# Designing a nanobody against a Cucurbita bHLH96-like protein

The target is the transcription factor bHLH96-like from Cucurbita, possibly just one domain of it.

Target sequence: MASTDRSNSSNPNNVIDIEVSMAECHARIKIRCRKFPKQLRKIVSGLHSLRLTVLQLNVSTAHQIALYSFTLKVEEDCALCSEEEISRGVYQLLCRIQEEAFSV

The binder is a 121-residue nanobody, starting from this sequence: QVQLQESGGGLEQPGGSLRLSCATSGVTSGIPLYGWYRQAPGKQRELVATFAEGVPPDYADFVEGRFTISRDNAKNTVYLQMNGLRPEDTAVYYCHAAKFTGRGRRAEQYWGQGTQVTVSS

Folding the sequences together gives this model.
Amino acid sequence: MASTDRSNSSNPNNVIDIEVSMAECHARIKIRCRKFPKQLRKIVSGLHSLRLTVLQLNVSTAHQIALYSFTLKVEEDCALCSEEEISRGVYQLLCRIQEEAFSV
Amino acid sequence: QVQLQESGGGLEQPGGSLRLSCATSGVTSGIPLYGWYRQAPGKQRELVATFAEGVPPDYADFVEGRFTISRDNAKNTVYLQMNGLRPEDTAVYYCHAAKFTGRGRRAEQYWGQGTQVTVSS
């Protein structure tokens, strides 16, 4: 097993789960992650920058965990062509957003 | 099983340069998102940079254009080129990989043991 840092409990990456499915010009994304201030607004902005237009959004929270469910239009100029590419791009976006929240 | 091993850390003067290397092995499917994180004494681990095929590199604001993440696929190695080093860059630097198997499932995360970077005059 690759080494696990003993400070893992403070690392936001350990609680990020992303599920992506695509059909034609649409994607459905479900995100389970820790809840942080302004996180949803930053996610929506980041998705639009990736040329994924939000059509529908459901938010559910329990304790300190947020569940975001997005239905997105994949714009013609979107550079992300597969569920795997979208997953990596969204994961990268979440890592940045949560790192900014920790750094204060 | 993905394994990550960092090297290239050391002592450097302000304004100097270092190149960190992360040897990767055990990547059998999927293209990981690679990253460099750092942790200074008494601080939380923070993101430095991320990279993957098909996804533009991303850098923390504090990098200010001084660092470059890259990968040599032939050598299975991820690099962090660090220029313009400052004392506040002093930290243990960790290589990270997040792997998706194409099903849009939870990322499998892997960490290296870390390499120390110390910047002081």

The site centers on the target helix running from about Glu83 to Ser103, together with the strand from Ile16 to Val20. Numbering is sequential along each chain and follows no antibody scheme. All structures and outcomes here are computed, and none has been tested experimentally.

Each variant makes replacements in the reference, the best binder so far, and is compared with it.

## Variant 1

Problem: What does Val55Phe in CDR2 do?

Solution: It is predicted to impair binding. Val55 rests against target Gly89, whereas the phenylalanine variant cannot be placed reliably. Glycine lets a neighbor approach the helix closely, and a ring may be too bulky there. Valine stays.

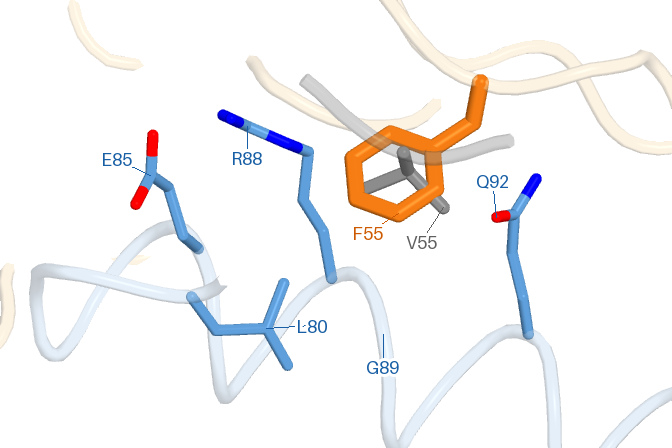
Val55Phe near target Leu80, Arg88 and Gly89, with the old side chain gray, the new one orange and target residues blue. In every panel, a dashed line is a polar contact in that particular model; only those that persist from model to model count as bonds in the text.

## Variant 2

Problem: How do Pro32Ala in CDR1 and Tyr59Trp in CDR2 fare together?

Solution: The variant is a far better predicted binder and becomes the reference. Position 32 only grazes target Arg88 before and after, and position 59 keeps its backbone hydrogen bond to target Arg96. Binder Ile31 actually loses its contacts with Arg88. These contacts do not explain the gain, and the pairing hides each replacement's share.

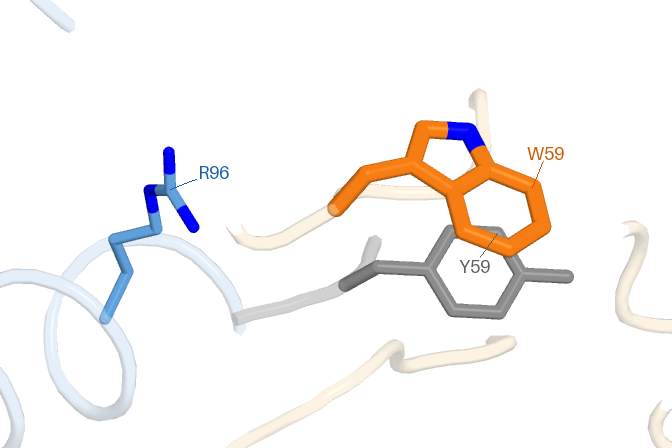
Tyr59Trp beside target Arg96.

## Variant 3

Problem: What follows from Phe100Trp and Gly104Asn, both in CDR3?

Solution: Predicted binding is essentially unchanged. Tryptophan preserves phenylalanine's contacts with target Ser87 and Tyr91 and adds a hydrogen bond to Glu84. Gly104 only brushes the target strand, while asparagine forms a backbone hydrogen bond with its Ile18. The extra bonds bring no net gain, and neither replacement is kept.

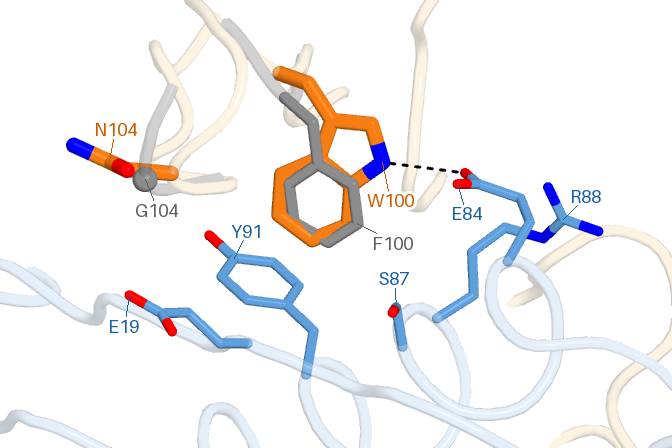
Phe100Trp and Gly104Asn with target Glu19, Glu84, Ser87, Arg88 and Tyr91.

## Variant 4

Problem: What happens with Pro57His in CDR2 and Ala98His in CDR3?

Solution: The pair is computed to be strongly unfavorable and is dropped. In the reference, Pro57 hardly reaches target Gln92 and Ala98 lies against target Tyr91. The variant has no dependable binding arrangement. Crowding at Tyr91 or the loss of proline's rigidity could be responsible.

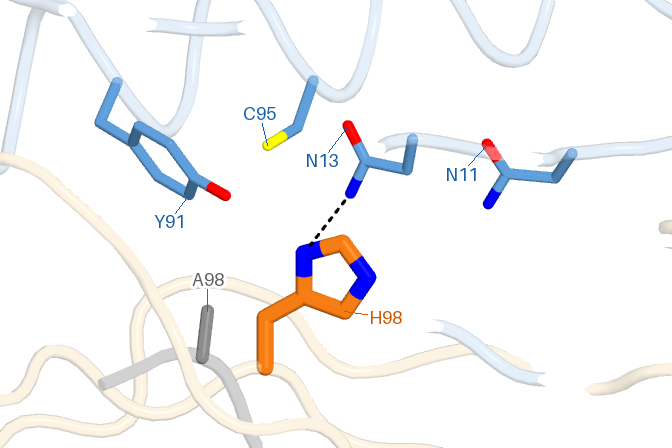
Ala98His near target Tyr91 and Cys95.

## Variant 5

Problem: How does Gly104Arg in CDR3 affect the complex?

Solution: It is predicted to improve binding and is carried forward. Where glycine made only glancing contact, arginine lies against target Asp17 and Glu19, forms a salt bridge with Glu19 and bonds backbone to backbone with Ile18. Binder Arg105 also gains a backbone bond to Ile18, and binder Phe100 now touches that residue. Since Asn104 made the backbone bond without a net gain, albeit alongside another replacement, the positive charge facing this acidic strand is the likely advantage.

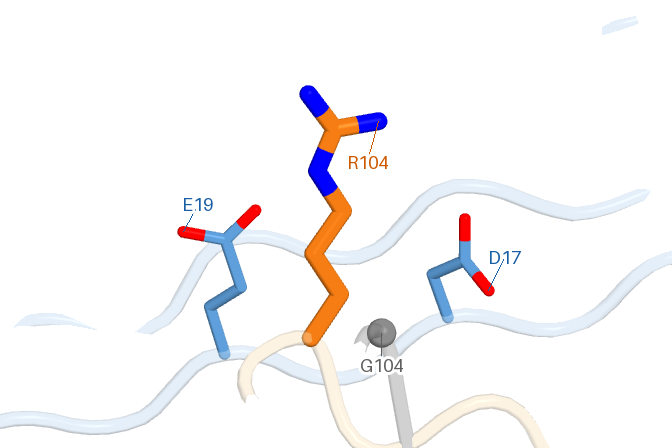
Gly104Arg beside target Asp17 and Glu19.

## Variant 6

Problem: What comes of Trp59Tyr, which restores the original CDR2 residue?

Solution: This is a better predicted binder and the new reference. Position 59 gives up its backbone hydrogen bond to target Arg96, but the binder's framework Leu47 gains one and also meets target Cys95. The smaller ring may let the framework settle against the helix. In hindsight, Pro32Ala probably supplied the gain in variant 2, though it is not tested alone.

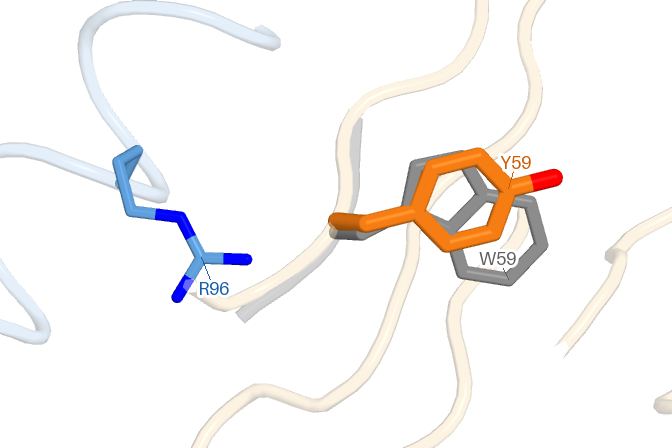
Trp59Tyr beside target Arg96.

## Variant 7

Problem: What is the effect of Thr28Ile in CDR1?

Solution: The change is computed to be about neutral. Neither residue makes lasting contact with the target, so the added hydrophobic surface apparently has nothing to cover. Threonine stays.

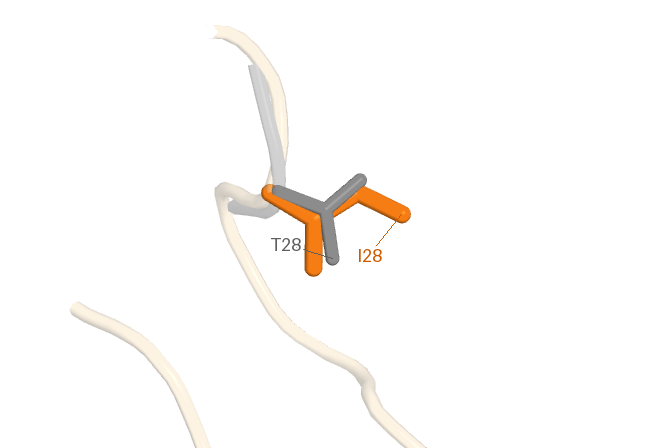
Thr28Ile, with no target residue close enough to show.

## Variant 8

Problem: How do Gly54Ile in CDR2 and Arg105Leu in CDR3 fare?

Solution: Together they are predicted to impair binding severely and are discarded. Gly54 skims target Ala79, Leu80 and Glu85. Arg105 forms a salt bridge with target Glu84 and hydrogen bonds with Ser87 and the Ile18 backbone. The variant's placement is uncertain, and either added bulk at 54 or lost charge at 105 could contribute.

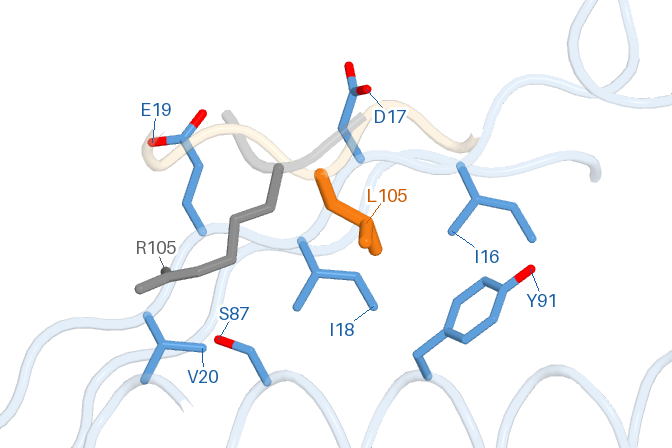
Arg105Leu near target Ile18 and Ser87, with the variant laid onto the reference's pose.

## Variant 9

Problem: What do Gly30Asn in CDR1 and Pro56Arg in CDR2 do?

Solution: Predicted binding stays about level, so the reference stands. Position 30 remains off the interface, and position 56 holds target Gln92 through its backbone, which arginine can do as well as proline. Target Arg96 trades binder Leu47 for Tyr59 and Asp61, with no evident net effect.

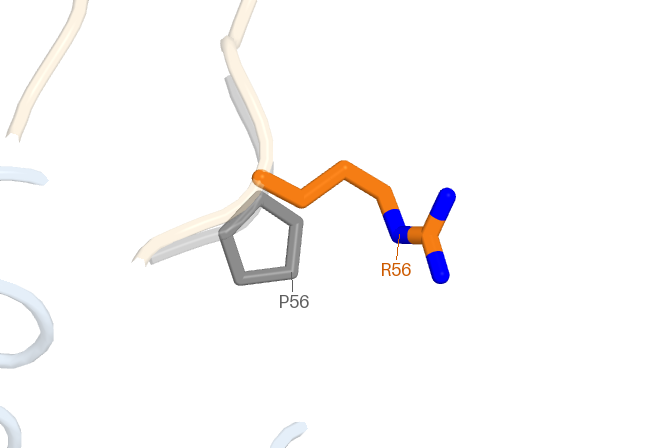
Pro56Arg, with no target residue near enough to be drawn.

## Variant 10

Problem: What does Gly54Leu in CDR2 do by itself?

Solution: The result is a much poorer predicted binder and is set aside. Leucine presses against target Glu85, which glycine only skimmed, and the nanobody shifts. Binder Arg103 gains a salt bridge with target Glu19, but binder Ala52 loses target Arg88 and binder Leu47 loses Cys95 and its bond to Arg96. The loop seems to need glycine's small size or backbone freedom.

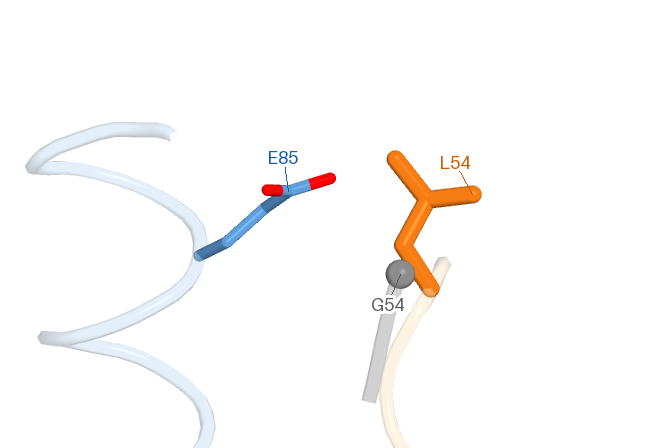
Gly54Leu beside target Glu85.

## Variant 11

Problem: How does Ala98Phe in CDR3 fare?

Solution: It is computed to be highly unfavorable, so alanine stays. The ring keeps contact with target Tyr91 and reaches Cys95. However, binder Leu47 loses Cys95 and its bond to Arg96, which turns to binder Tyr59 and Asp61, and binder Phe100 loses target Arg88. Together with variant 4, this suggests that a ring here displaces its neighbors.

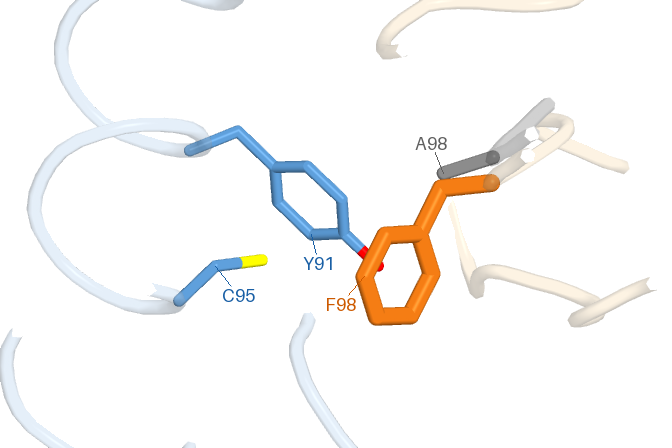
Ala98Phe with target Tyr91 and Cys95.

## Variant 12

Problem: What follows from Phe100Met in CDR3?

Solution: The replacement is predicted to impair binding and is not kept. Phenylalanine spans target Ser87, Arg88 and Tyr91, while methionine retains only Tyr91. Binder Arg104 also loses its contact with target Asp17 and its bond to Ile18. A broad, flat ring probably braces this loop better than a flexible chain.

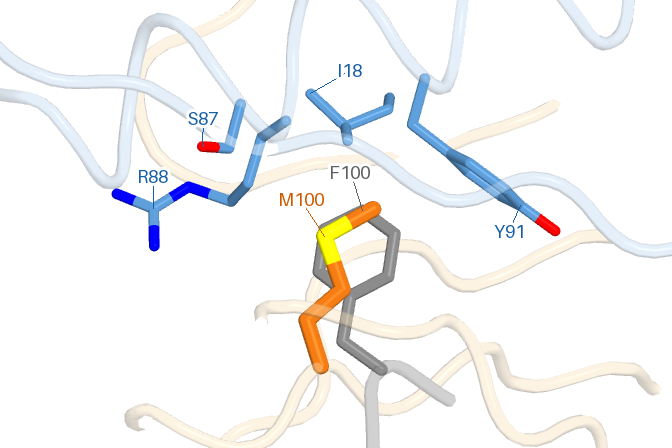
Phe100Met among target Ile18, Ser87, Arg88 and Tyr91.

## Variant 13

Problem: What happens with Phe51Leu in CDR2 and Arg105Tyr in CDR3?

Solution: They give a poorer predicted binder, and the reference holds. Position 51 is only marginally in touch with target Gln92 either way. Tyr105 merely grazes the target strand, giving up arginine's links to Glu84, Ser87 and Ile18. That loss is a plausible cause, though Phe51Leu may contribute.

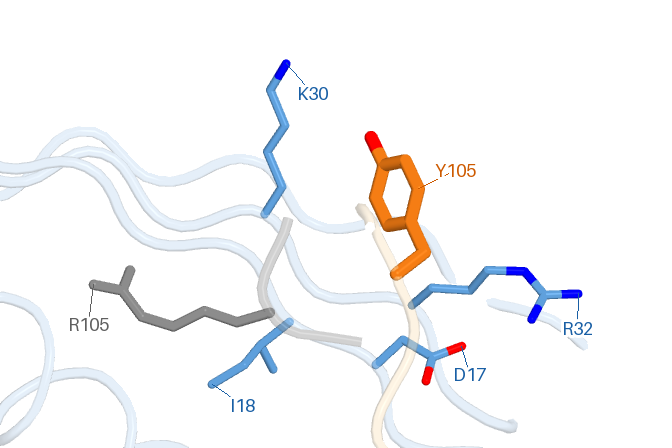
Arg105Tyr near target Asp17, Ile18, Lys30 and Arg32, with the reference laid onto the new pose.

## Variant 14

Problem: How do Ala52Gln and Asp58Ser, both in CDR2, affect the complex?

Solution: They are predicted to impair binding greatly and are dropped. Ala52 sits against target Arg88, while Asp58 touches target Gln92 and forms a salt bridge with Arg96. No convincing arrangement emerges for the variant. Glutamine may crowd the helix and serine cannot supply the charge, but their effects are not separated.

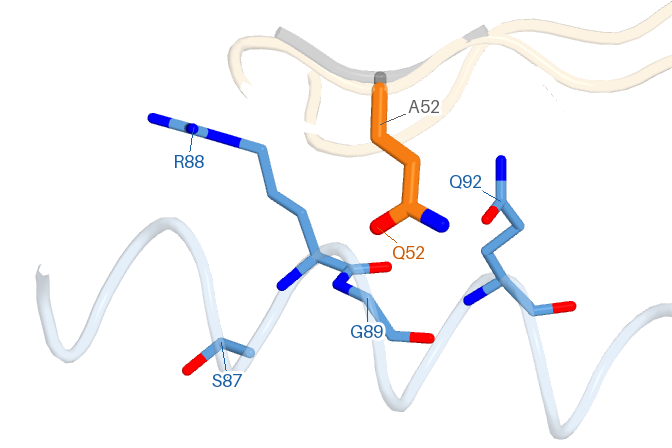
Ala52Gln near target Ser87, Arg88, Gly89 and Gln92, with the variant laid onto the reference's pose.

## Variant 15

Problem: What comes of Gly54Asp in CDR2 with Phe100Leu in CDR3?

Solution: The combination is computed to be very unfavorable, and neither is kept. Unlike glycine, Asp54 forms a salt bridge with target Arg88, but it also presses against the like-charged Glu85. Leu100 touches target Tyr91 while losing Ser87 and Arg88. Both may hurt, in keeping with variants 10 and 12.

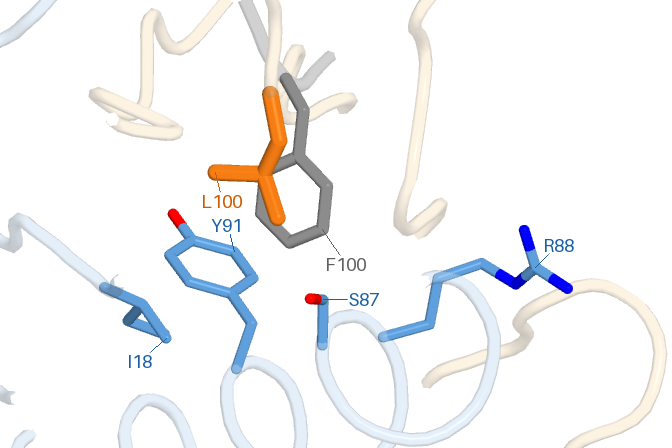
Phe100Leu among target Ile18, Ser87, Arg88 and Tyr91.

## Variant 16

Problem: What does Arg105Leu in CDR3 do by itself?

Solution: It makes a poorer predicted binder, so arginine stays. Leucine keeps the backbone bond to target Ile18 and nestles against that residue, but loses Glu84 and Ser87. Binder Arg104 also loses its bond to Ile18. Arginine's ability to link strand and helix probably matters. The setback is milder than in variant 8, suggesting that Gly54Ile adds harm there.

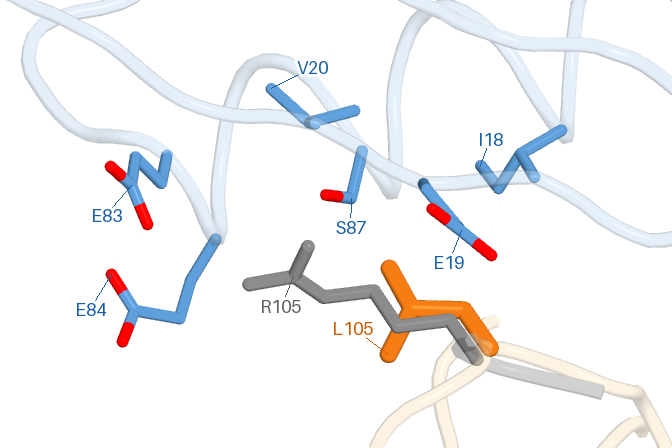
Arg105Leu near target Ile18, Glu84 and Ser87.

## The best design

Variant 6 is the best overall. It differs from the start by Pro32Ala and Gly104Arg and is a far better predicted binder, with a confidently modelled interface.

Its sequence: QVQLQESGGGLEQPGGSLRLSCATSGVTSGIALYGWYRQAPGKQRELVATFAEGVPPDYADFVEGRFTISRDNAKNTVYLQMNGLRPEDTAVYYCHAAKFTGRRRRAEQYWGQGTQVTVSS

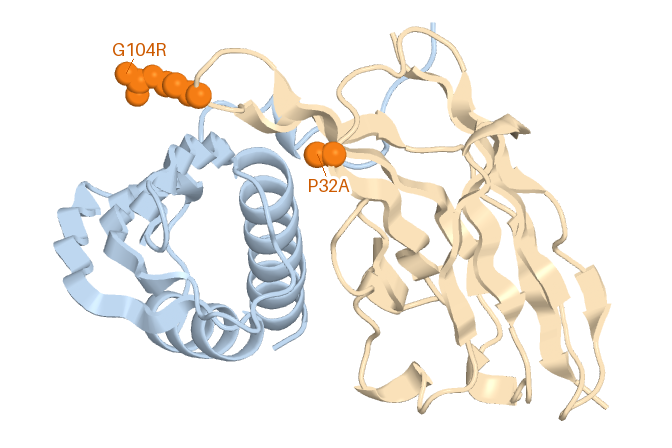
The final complex, with the target pale blue, the binder pale orange and side chains that differ from the start as orange spheres.

## What this target wants

The predictions favor a positively charged CDR3 along the target's acidic residues: binder Arg104 pairs with Glu19, Arg105 with Glu84 and Arg106 with Asp17, while the loop's backbone bonds to target Ile16 and Ile18.

Against the helix, they favor an aromatic ring at binder position 100, covering target Ser87, Arg88 and Tyr91, with compact residues at binder Gly54, Val55 and Ala98. Ala32 is worth keeping, though its role is unexplained. The best model also uses binder Ala52 at target Arg88, Leu33 and Thr50 at Gln92, Asp58 at Arg96, and Leu47 along Cys95, Arg96 and Glu99; none of these is varied alone.

The predictions argue against replacing binder Gly54, placing rings at 55 or 98, using tryptophan at 59, or giving up the ring at 100 or the arginine at 105. A new contact can cost more than it gains when it disturbs its neighbors.